# Side-chain swaps in an antibody against an S4 domain protein

The target was an RNA-binding S4 domain-containing protein from the Terrabacteria group.

Target sequence: MKTIPITTEFIKLQDLMKLANVVETGGEAKERIQGGEVLVNGEVCTMRGKKIRPGDDVCFAGKHYTVKYAD

Starting antibody Fv, with heavy and light chains each numbered sequentially: VH: QVQLKQSGPGLVQPSQSLSITCTVSGFSLTKYSVHWVRQSPGKGLEWLGVIWIIGDTKYNTPFTSRLSINKDNSKSQVFFKMNSLQSNDTAIYYCARGISRAYFDSAYWGQGTLVTVSA VL: DILLTQSPVILSVSPGERVSFSCRASQSVRDFLHWYQQRTNGSPRLLIKYADTLADGIPSRFSGSGSGTDFTLSINSVESEDIADYYCQQDKRSPYTFGAGTKLELK

The two are predicted to dock like this:
């Protein structure tokens, strides 16, 4: 489980993937999301703009990511 | 039992179009992308394109003008069409389910369709 | 385009021996590198996904390692059923590309 601090109310799924350094570009994020490689709360998510908040679970590459509000 | 079954012609005349239908079972086209790859002695395995879950497509650059991929989620079918075939398009054409890291399933390939373009 | 260079072209080994296959990418593909087996007259079969993750139903004698540009597929004890061609494939960046393959044969 990796916890990524955010300074906003939410982070878009594509931006979370870049911030977590699991992809390098928005185009890579698009391909992974639209390819069905990303789960949000256990379900395949194809929405690059899906809003991710504390309490949400993102799974990619066998690893789990969540967010927290930064101090 | 995941399967991708391919149909379509084996012998094609120059300048004709190739059409292959990939019928899938054991998984949903709403959860996996489908890729098309061909294999020839001269170029080996060559990625041709993909249809994403949401229906958008991407094609390898040399094929953008003559390749079209479509699907019907309710019929579990993916449709491959390539126009203006020449002899160097002779190859085995495959449909393949995209690799998923979010699922522990394997990638699966169709049986292949040998396409011979007469000289 | 990202070029994948596989070596050697042919591997000849005795049953029970360990064998390793090399794949080198022309630029980093991070861990977006996959390995396939293709037997004569067969379709490609996924062995290893994401550099080191064994695909479902693949025997544990297969393993993968590496990241970035240098990748290795290994069979720790070759069996006769492993006679096949082996390919690496990257999906880090479109167009997705394959190596030219390594043929495994038994002595």
């Amino acid at each position: 489980m990796k916890t990524i601090p955010i300074t906003t109310e939410f982070i878009k799924l594509q931006d979370l993937m870049k911030l977590a350094n699991v992809v390098e570009t928005g185009g890579e994020a698009k391909e992974r999301i639209q390819g069905g490689e990303v789960l949000v709360n256990g379900e395949v998510c194809t929405m690059r703009g899906k809003k991710i908040r504390p309490g949400d679970d993102v799974c990619f590459a066998g690893k789990h990511y969540t967010v927290k509000y930064a101090d | 039992q995941v399967q991708l079954k391919q149909s379509g012609p084996g012998l094609v005349q120059p300048s004709q179009s190739l059409s292959i239908t990939c019928t899938v079972s054991g998984f949903s086209l709403t959860k996996y992308s489908v890729h098309w790859v061909r294999q020839s002695p001269g170029k080996g395995l060559e990625w041709l394109g993909v249809i994403w879950i949401i229906g958008d497509t991407k094609y390898n650059t040399p094929f953008t003008s003559r390749l079209s991929i479509n699907k019907d989620n309710s019929k579990s079918q993916v449709f491959f069409k390539m126009n203006s075939l020449q002899s160097n398009d002779t190859a085995i054409y495959y449909c393949a389910r995209g690799i998923s890291r979010a699922y522990f399933d394997s990638a699966y390939w169709g049986q292949g369709t040998l396409v011979t373009v007469s000289a | 385009d990202i070029l994948l260079t596989q070596s050697p072209v042919i591997l000849s080994v005795s049953p029970g021996e360990r064998v390793s296959f090399s794949c080198r990418a022309s630029q980093s593909v991070r861990d977006f590198l996959h390995w396939y087996q293709q037997r004569t007259n067969g379709s490609p079969r996924l062995l290893i996904k994401y550099a080191d993750t064994l695909a479902d139903g693949i025997p544990s004698r297969f393993s993968g390692s590496g990241s970035g540009t240098d990748f290795t597929l290994s069979i720790n004890s070759v069996e006769s059923e492993d006679i096949a061609d082996y390919y690496c494939q990257q999906d880090k960046r479109s167009p997705y590309t394959f190596g030219a393959g390594t043929k495994l044969e038994l002595k």

All structures and binding outcomes here were computed predictions, and none was measured experimentally.

1. The first design combined heavy Arg101Trp and light Asp91Glu. Arg101 had hydrogen-bonded to the backbone of target Ala61, and Asp91 had formed a salt bridge with target Arg32. Predicted binding was essentially unchanged, and the starting design stayed. Both interactions disappeared, although Glu91 kept a backbone hydrogen bond to Arg32. A new contact between light Arg30 and target Val22 may have compensated.

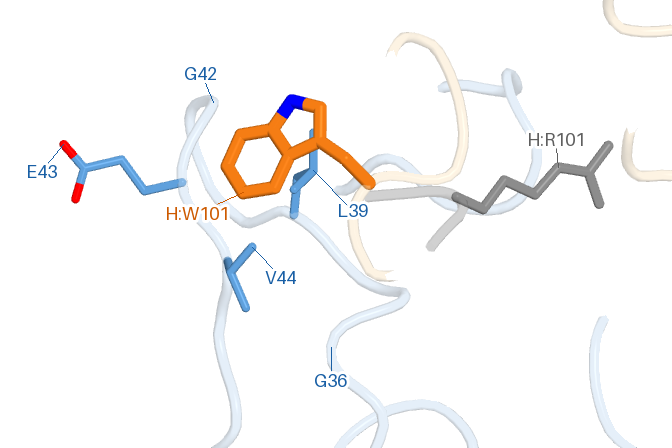
Heavy Arg101Trp near target Leu39 and Val44, with the old binder overlaid on the new pose, the old side chain gray, the new one orange and target residues blue. Each close-up shows one of several predicted models, with close polar atoms joined by dashes; the text goes by what most predictions agree on, which may be fewer bonds.

2. Next came heavy Ser33Asp and Asp56Thr, at residues that had only grazed target Gly35 and Gln34, respectively. The modelled interaction got weaker, and the antibody could not be placed reliably. An aspartate near target Glu37 might have been repelled, but neither swap was tested alone.

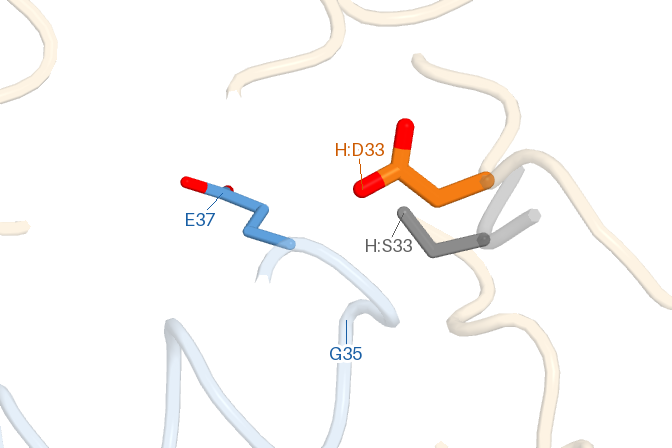
Heavy Ser33Asp with target Gly35 and Glu37.

3. Heavy Ile99Tyr was paired with light Arg30Pro. Ile99 had brushed target Glu37, while Arg30 had bonded to the backbone of target Asn21 and formed a salt bridge with Glu24. This design came out behind in the prediction, with an uncertain pose. Proline could supply neither of arginine's polar interactions, a plausible part of the cost.

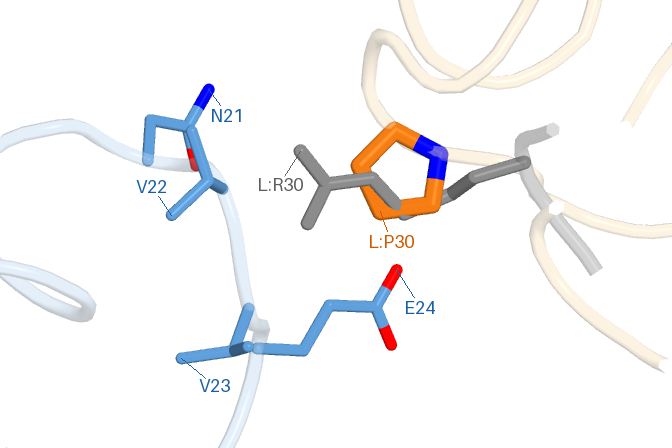
Light Arg30Pro beside target Asn21 through Glu24.

4. Light Lys92Arg altered a CDR-L3 residue that had bridged to target Glu24 and Glu28. Predicted binding was probably reduced, and no dependable pose emerged. The positive charge remained, so arginine's longer, broader tip may have fitted these acids less well.

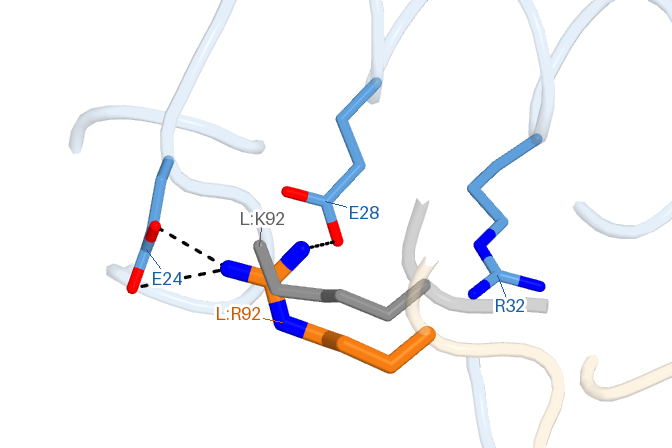
Light Lys92Arg with target Glu24, Glu28 and Arg32.

5. In heavy CDR-H3, Ser100Asn accompanied Phe104Gln. Ser100 had lightly touched target Gly36 and Glu37, and Phe104 had made no lasting contact. Predicted binding improved, making this the best design so far. Asn100 also brushed target Gly35, Gln104 stayed clear of the target, and heavy Ile53 lost its backbone bond to target Gln34. These contacts did not explain the gain.

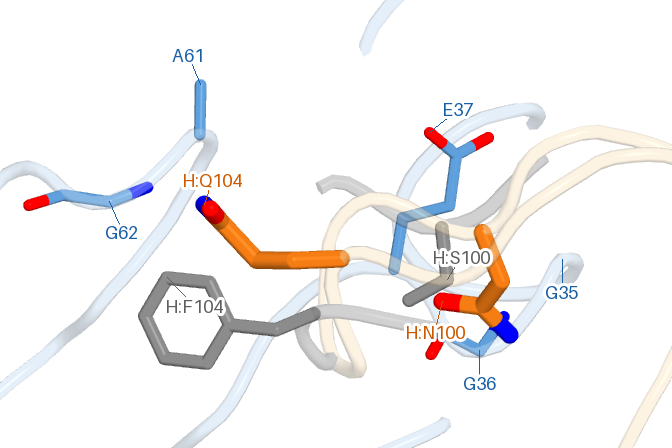
Heavy Ser100Asn and Phe104Gln with target Gly35, Gly36, Glu37 and Ala61.

6. Light Arg30Asn and Ser94Asp followed. Arg30 had engaged target Asn21, Val22 and Glu24, and Ser94 had hydrogen-bonded to target Glu31. Predicted binding was much weaker, with no trustworthy pose. Removing a positive charge near one glutamate while adding a negative charge near another likely clashed with this acidic surface.

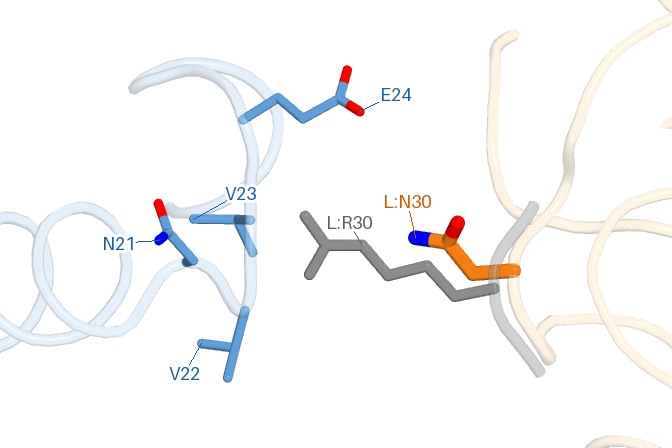
Light Arg30Asn beside target Asn21 through Glu24.

7. Heavy Arg101Thr came with light Phe32Ser. Arg101 had rested against target Ala61, and Phe32 against target Arg32 and Phe60. The prediction hardly moved, and design 5 stayed. Thr101 bonded to the Ala61 backbone, while Ser32 only skimmed Arg32. Heavy Ile53 regained its bond to target Gln34, perhaps helping offset the missing aromatic ring.

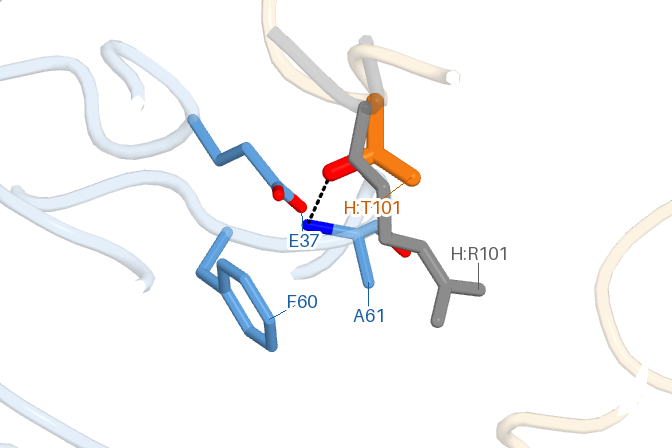
Heavy Arg101Thr with target Glu37, Phe60 and Ala61.

8. Heavy Ala102Phe was joined by light Phe32His. Ala102 had nestled against target Glu37 and Leu39, and Phe32 against target Arg32 and Phe60. Predicted binding was reduced. Phe102 reached further, to target Cys59 and Phe60, while His32 hydrogen-bonded to Arg32 but left Phe60. Since serine at light 32 had been tolerated in design 7, crowding by Phe102 was a possible, unproven cause.

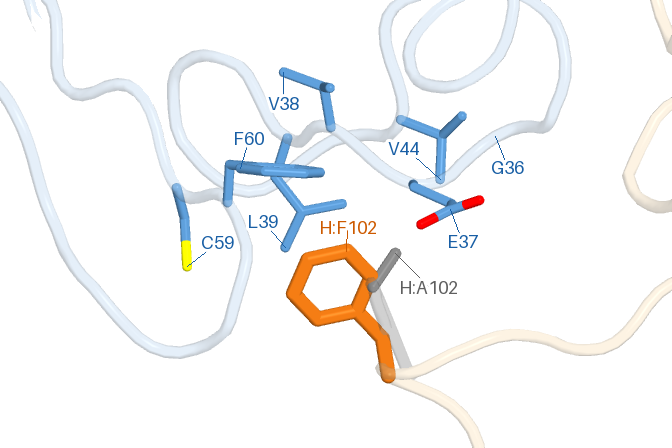
Heavy Ala102Phe with target Glu37, Leu39, Cys59 and Phe60.

9. Heavy Ile53Val and Ile54Gly trimmed CDR-H2. Ile53 had lain against target Gly35, Gly36 and Thr46, and Ile54 against Gln34 and Thr46. The pair came out ahead in the prediction and became the best design so far. Gly54 made no lasting contact, but both the Val53 backbone and heavy Asp56 bonded to target Gln34. Less bulk may have let the loop settle against this helix end.

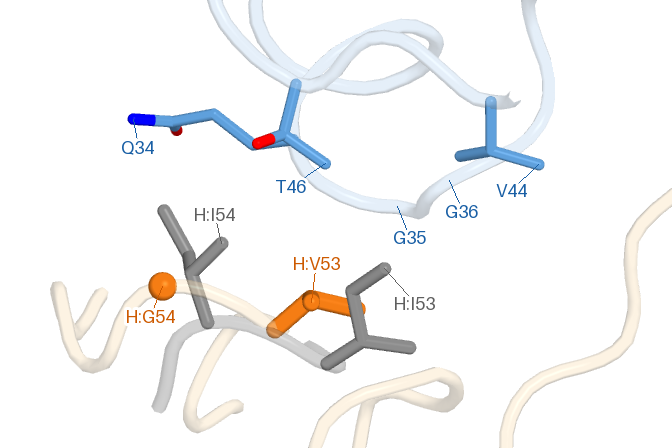
Heavy Ile53Val and Ile54Gly with target Gln34, Gly35 and Thr46.

10. Heavy Ser33Arg was combined with heavy Arg101Trp. Ser33 had no persistent contact, while Arg101 had touched target Ala61 and bonded through its backbone to target Glu37. The modelled interaction got much weaker. Arg33 formed a salt bridge with Glu37 but sat near target Arg32, and Trp101 lay against target Ala61 and Gly62. Heavy Asp56 and light Tyr96 lost hydrogen bonds, suggesting that added bulk disturbed the interface.

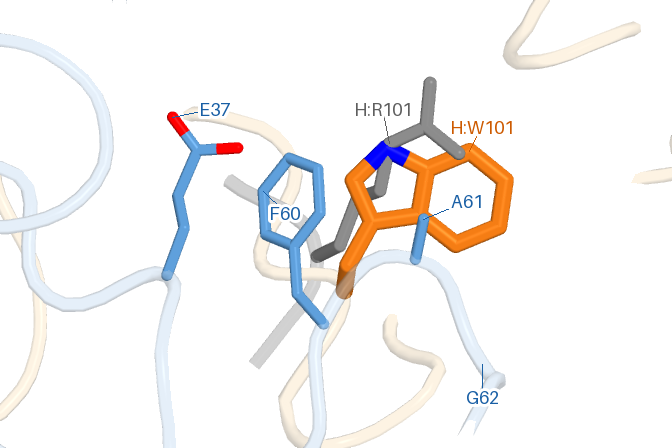
Heavy Arg101Trp with target Glu37, Phe60, Ala61 and Gly62.

11. Heavy Arg101Trp was then made alone, replacing the same partner of target Glu37 and Ala61. Predicted binding was weaker. Trp101 again lay against Ala61 and Gly62, but heavy Asn100 and Ala102 left Glu37, and light Tyr96 lost its bond to target Arg32. The ring apparently unsettled its neighbours in this setting. The steeper fall in design 10 suggested a further cost from Arg33.

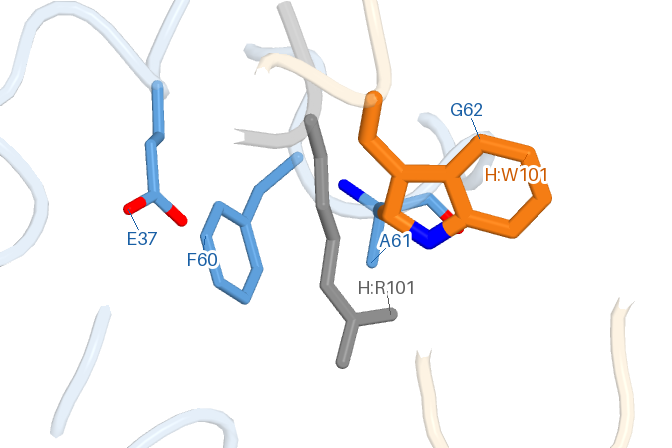
Heavy Arg101Trp beside target Glu37, Ala61 and Gly62.

12. Heavy Ser33Arg and Gly54Ile enlarged two residues that had lacked stable target contacts. The design fell far behind in the prediction. Arg33 again bridged to target Glu37 near target Arg32, and Ile54 returned to target Gln34 and Thr46. Heavy Asp56 and light Tyr50 lost hydrogen bonds. Crowding and charge repulsion probably outweighed the salt bridge.

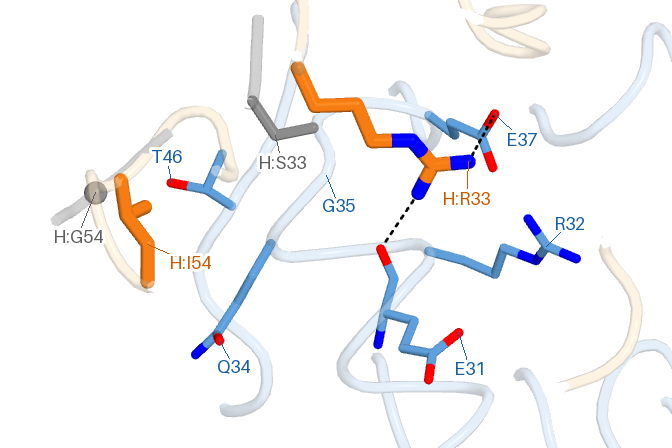
Heavy Ser33Arg and Gly54Ile with target Arg32, Gln34, Glu37 and Thr46.

13. Heavy Gly54Ile was next paired with heavy Arg101Trp. Gly54 had stood clear of the target, while Arg101 had met target Glu37 and Ala61. Predicted binding dropped. Ile54 touched target Gln34 and Thr46, Trp101 only grazed Glu37, and heavy Asp56 and light Tyr96 lost their bonds. Tryptophan alone had done comparable harm, leaving isoleucine's share unclear.

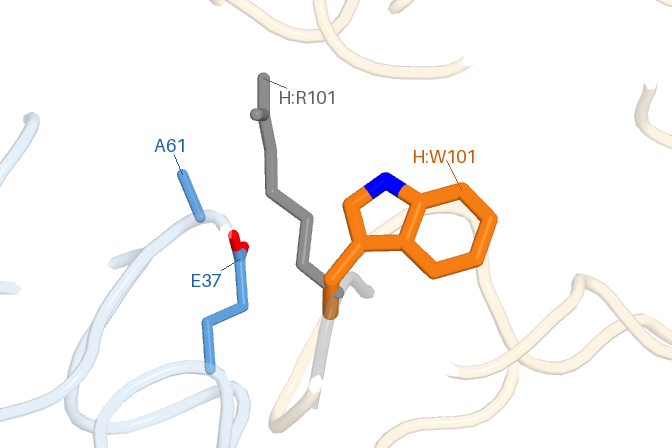
Heavy Arg101Trp with target Glu37 and Ala61.

14. Light Tyr50Leu and Asp91Pro replaced a hydrogen-bond partner of target Glu37 and a salt-bridge partner of target Arg32. The modelled interaction got stronger, and this became the best design so far. Leu50 made no lasting contact, and Pro91 kept just the backbone bond to Arg32. Heavy Arg101 now lay against Glu37, perhaps using room that tyrosine had vacated.

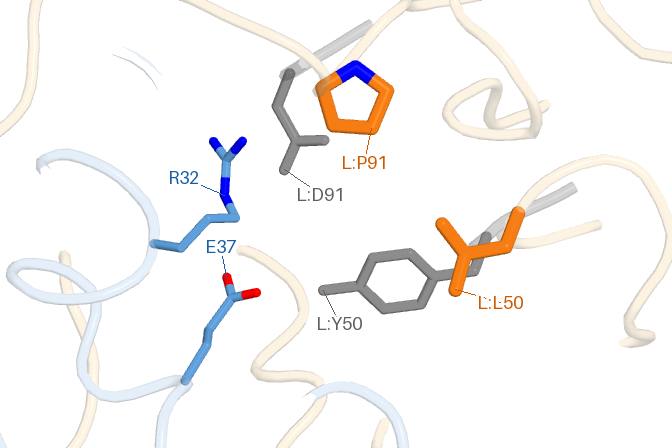
Light Asp91Pro and Tyr50Leu with target Arg32 and Glu37.

15. Heavy Gly54Ile and Arg101Trp were repeated in this new setting. Gly54 had skimmed target Gln34, and Arg101 had lain along target Glu37, Phe60 and Ala61. Predicted binding was greatly reduced. Trp101 kept those neighbours and bonded to Glu37, while Ile54 touched Gln34 and target Thr46. Heavy Trp52 and Asp56 both lost bonds to Gln34, hinting at a displaced CDR-H2.

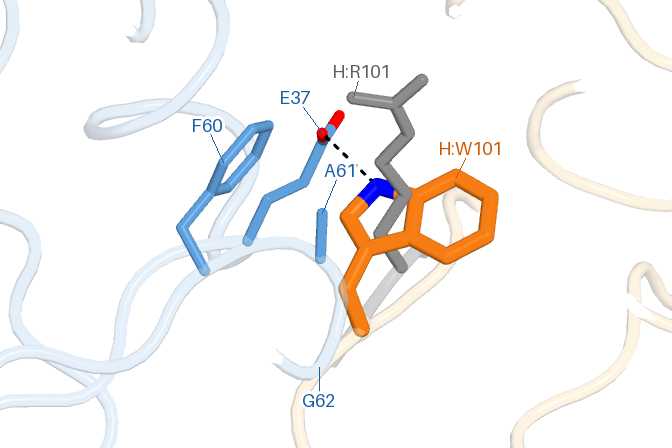
Heavy Arg101Trp with target Glu37, Phe60, Ala61 and Gly62.

16. Light Pro91Asp restored the original residue where proline had held target Arg32 through its backbone alone. Predicted binding improved, and the swap was kept. The salt bridge returned, likely driving the gain, and light Phe32 again met target Arg32 and Phe60. Because this design differed from design 9 only by light Tyr50Leu, leucine appeared responsible for the advance in design 14.

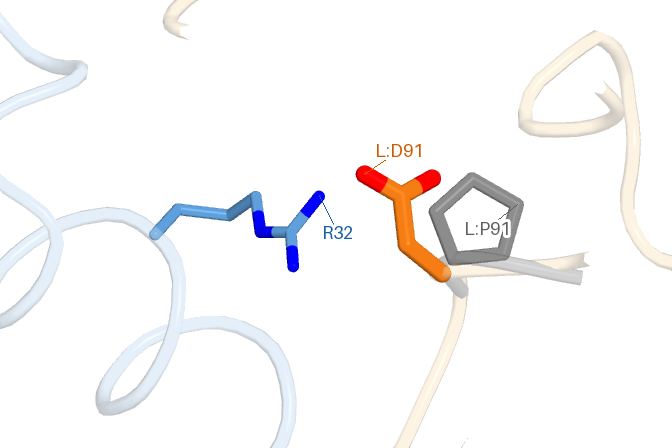
Light Pro91Asp with target Arg32.

Design 16 was the best overall, with much stronger predicted binding than the start and a confidently modelled interface. It carried heavy Ile53Val, Ile54Gly, Ser100Asn and Phe104Gln, plus light Tyr50Leu.

Final antibody: VH: QVQLKQSGPGLVQPSQSLSITCTVSGFSLTKYSVHWVRQSPGKGLEWLGVIWVGGDTKYNTPFTSRLSINKDNSKSQVFFKMNSLQSNDTAIYYCARGINRAYQDSAYWGQGTLVTVSA VL: DILLTQSPVILSVSPGERVSFSCRASQSVRDFLHWYQQRTNGSPRLLIKLADTLADGIPSRFSGSGSGTDFTLSINSVESEDIADYYCQQDKRSPYTFGAGTKLELK

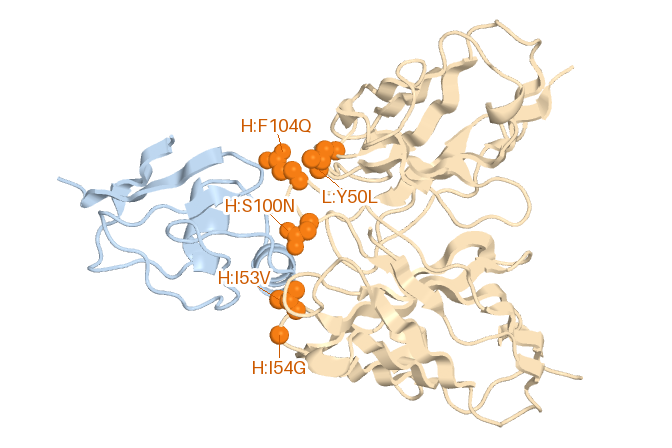
The final complex, with the target pale blue, the binder pale orange and side chains that differ from the start as orange spheres.

Overall, the predictions favored matching the target's charges. Light Arg30 and Lys92 met target Glu24 and Glu28, light Asp91 paired with target Arg32, and heavy Lys58 joined the hydroxyls of light Ser94 and Tyr96 around target Glu31. At target Gln34, they favored a compact CDR-H2, with heavy Val53 and Gly54 beside the hydrogen-bonding Trp52 and Asp56. Around target Glu37, the preferred design offered polar heavy Asn100, positive Arg101 and small Ala102, with leucine replacing tyrosine at light 50.

The predictions argued against tryptophan at heavy 101 in the later designs, either charge at heavy 33 and probably arginine at light 92. Designs that removed light Arg30, made light 94 acidic, or added bulk at heavy 54 or 102 also fell behind, though always alongside another swap.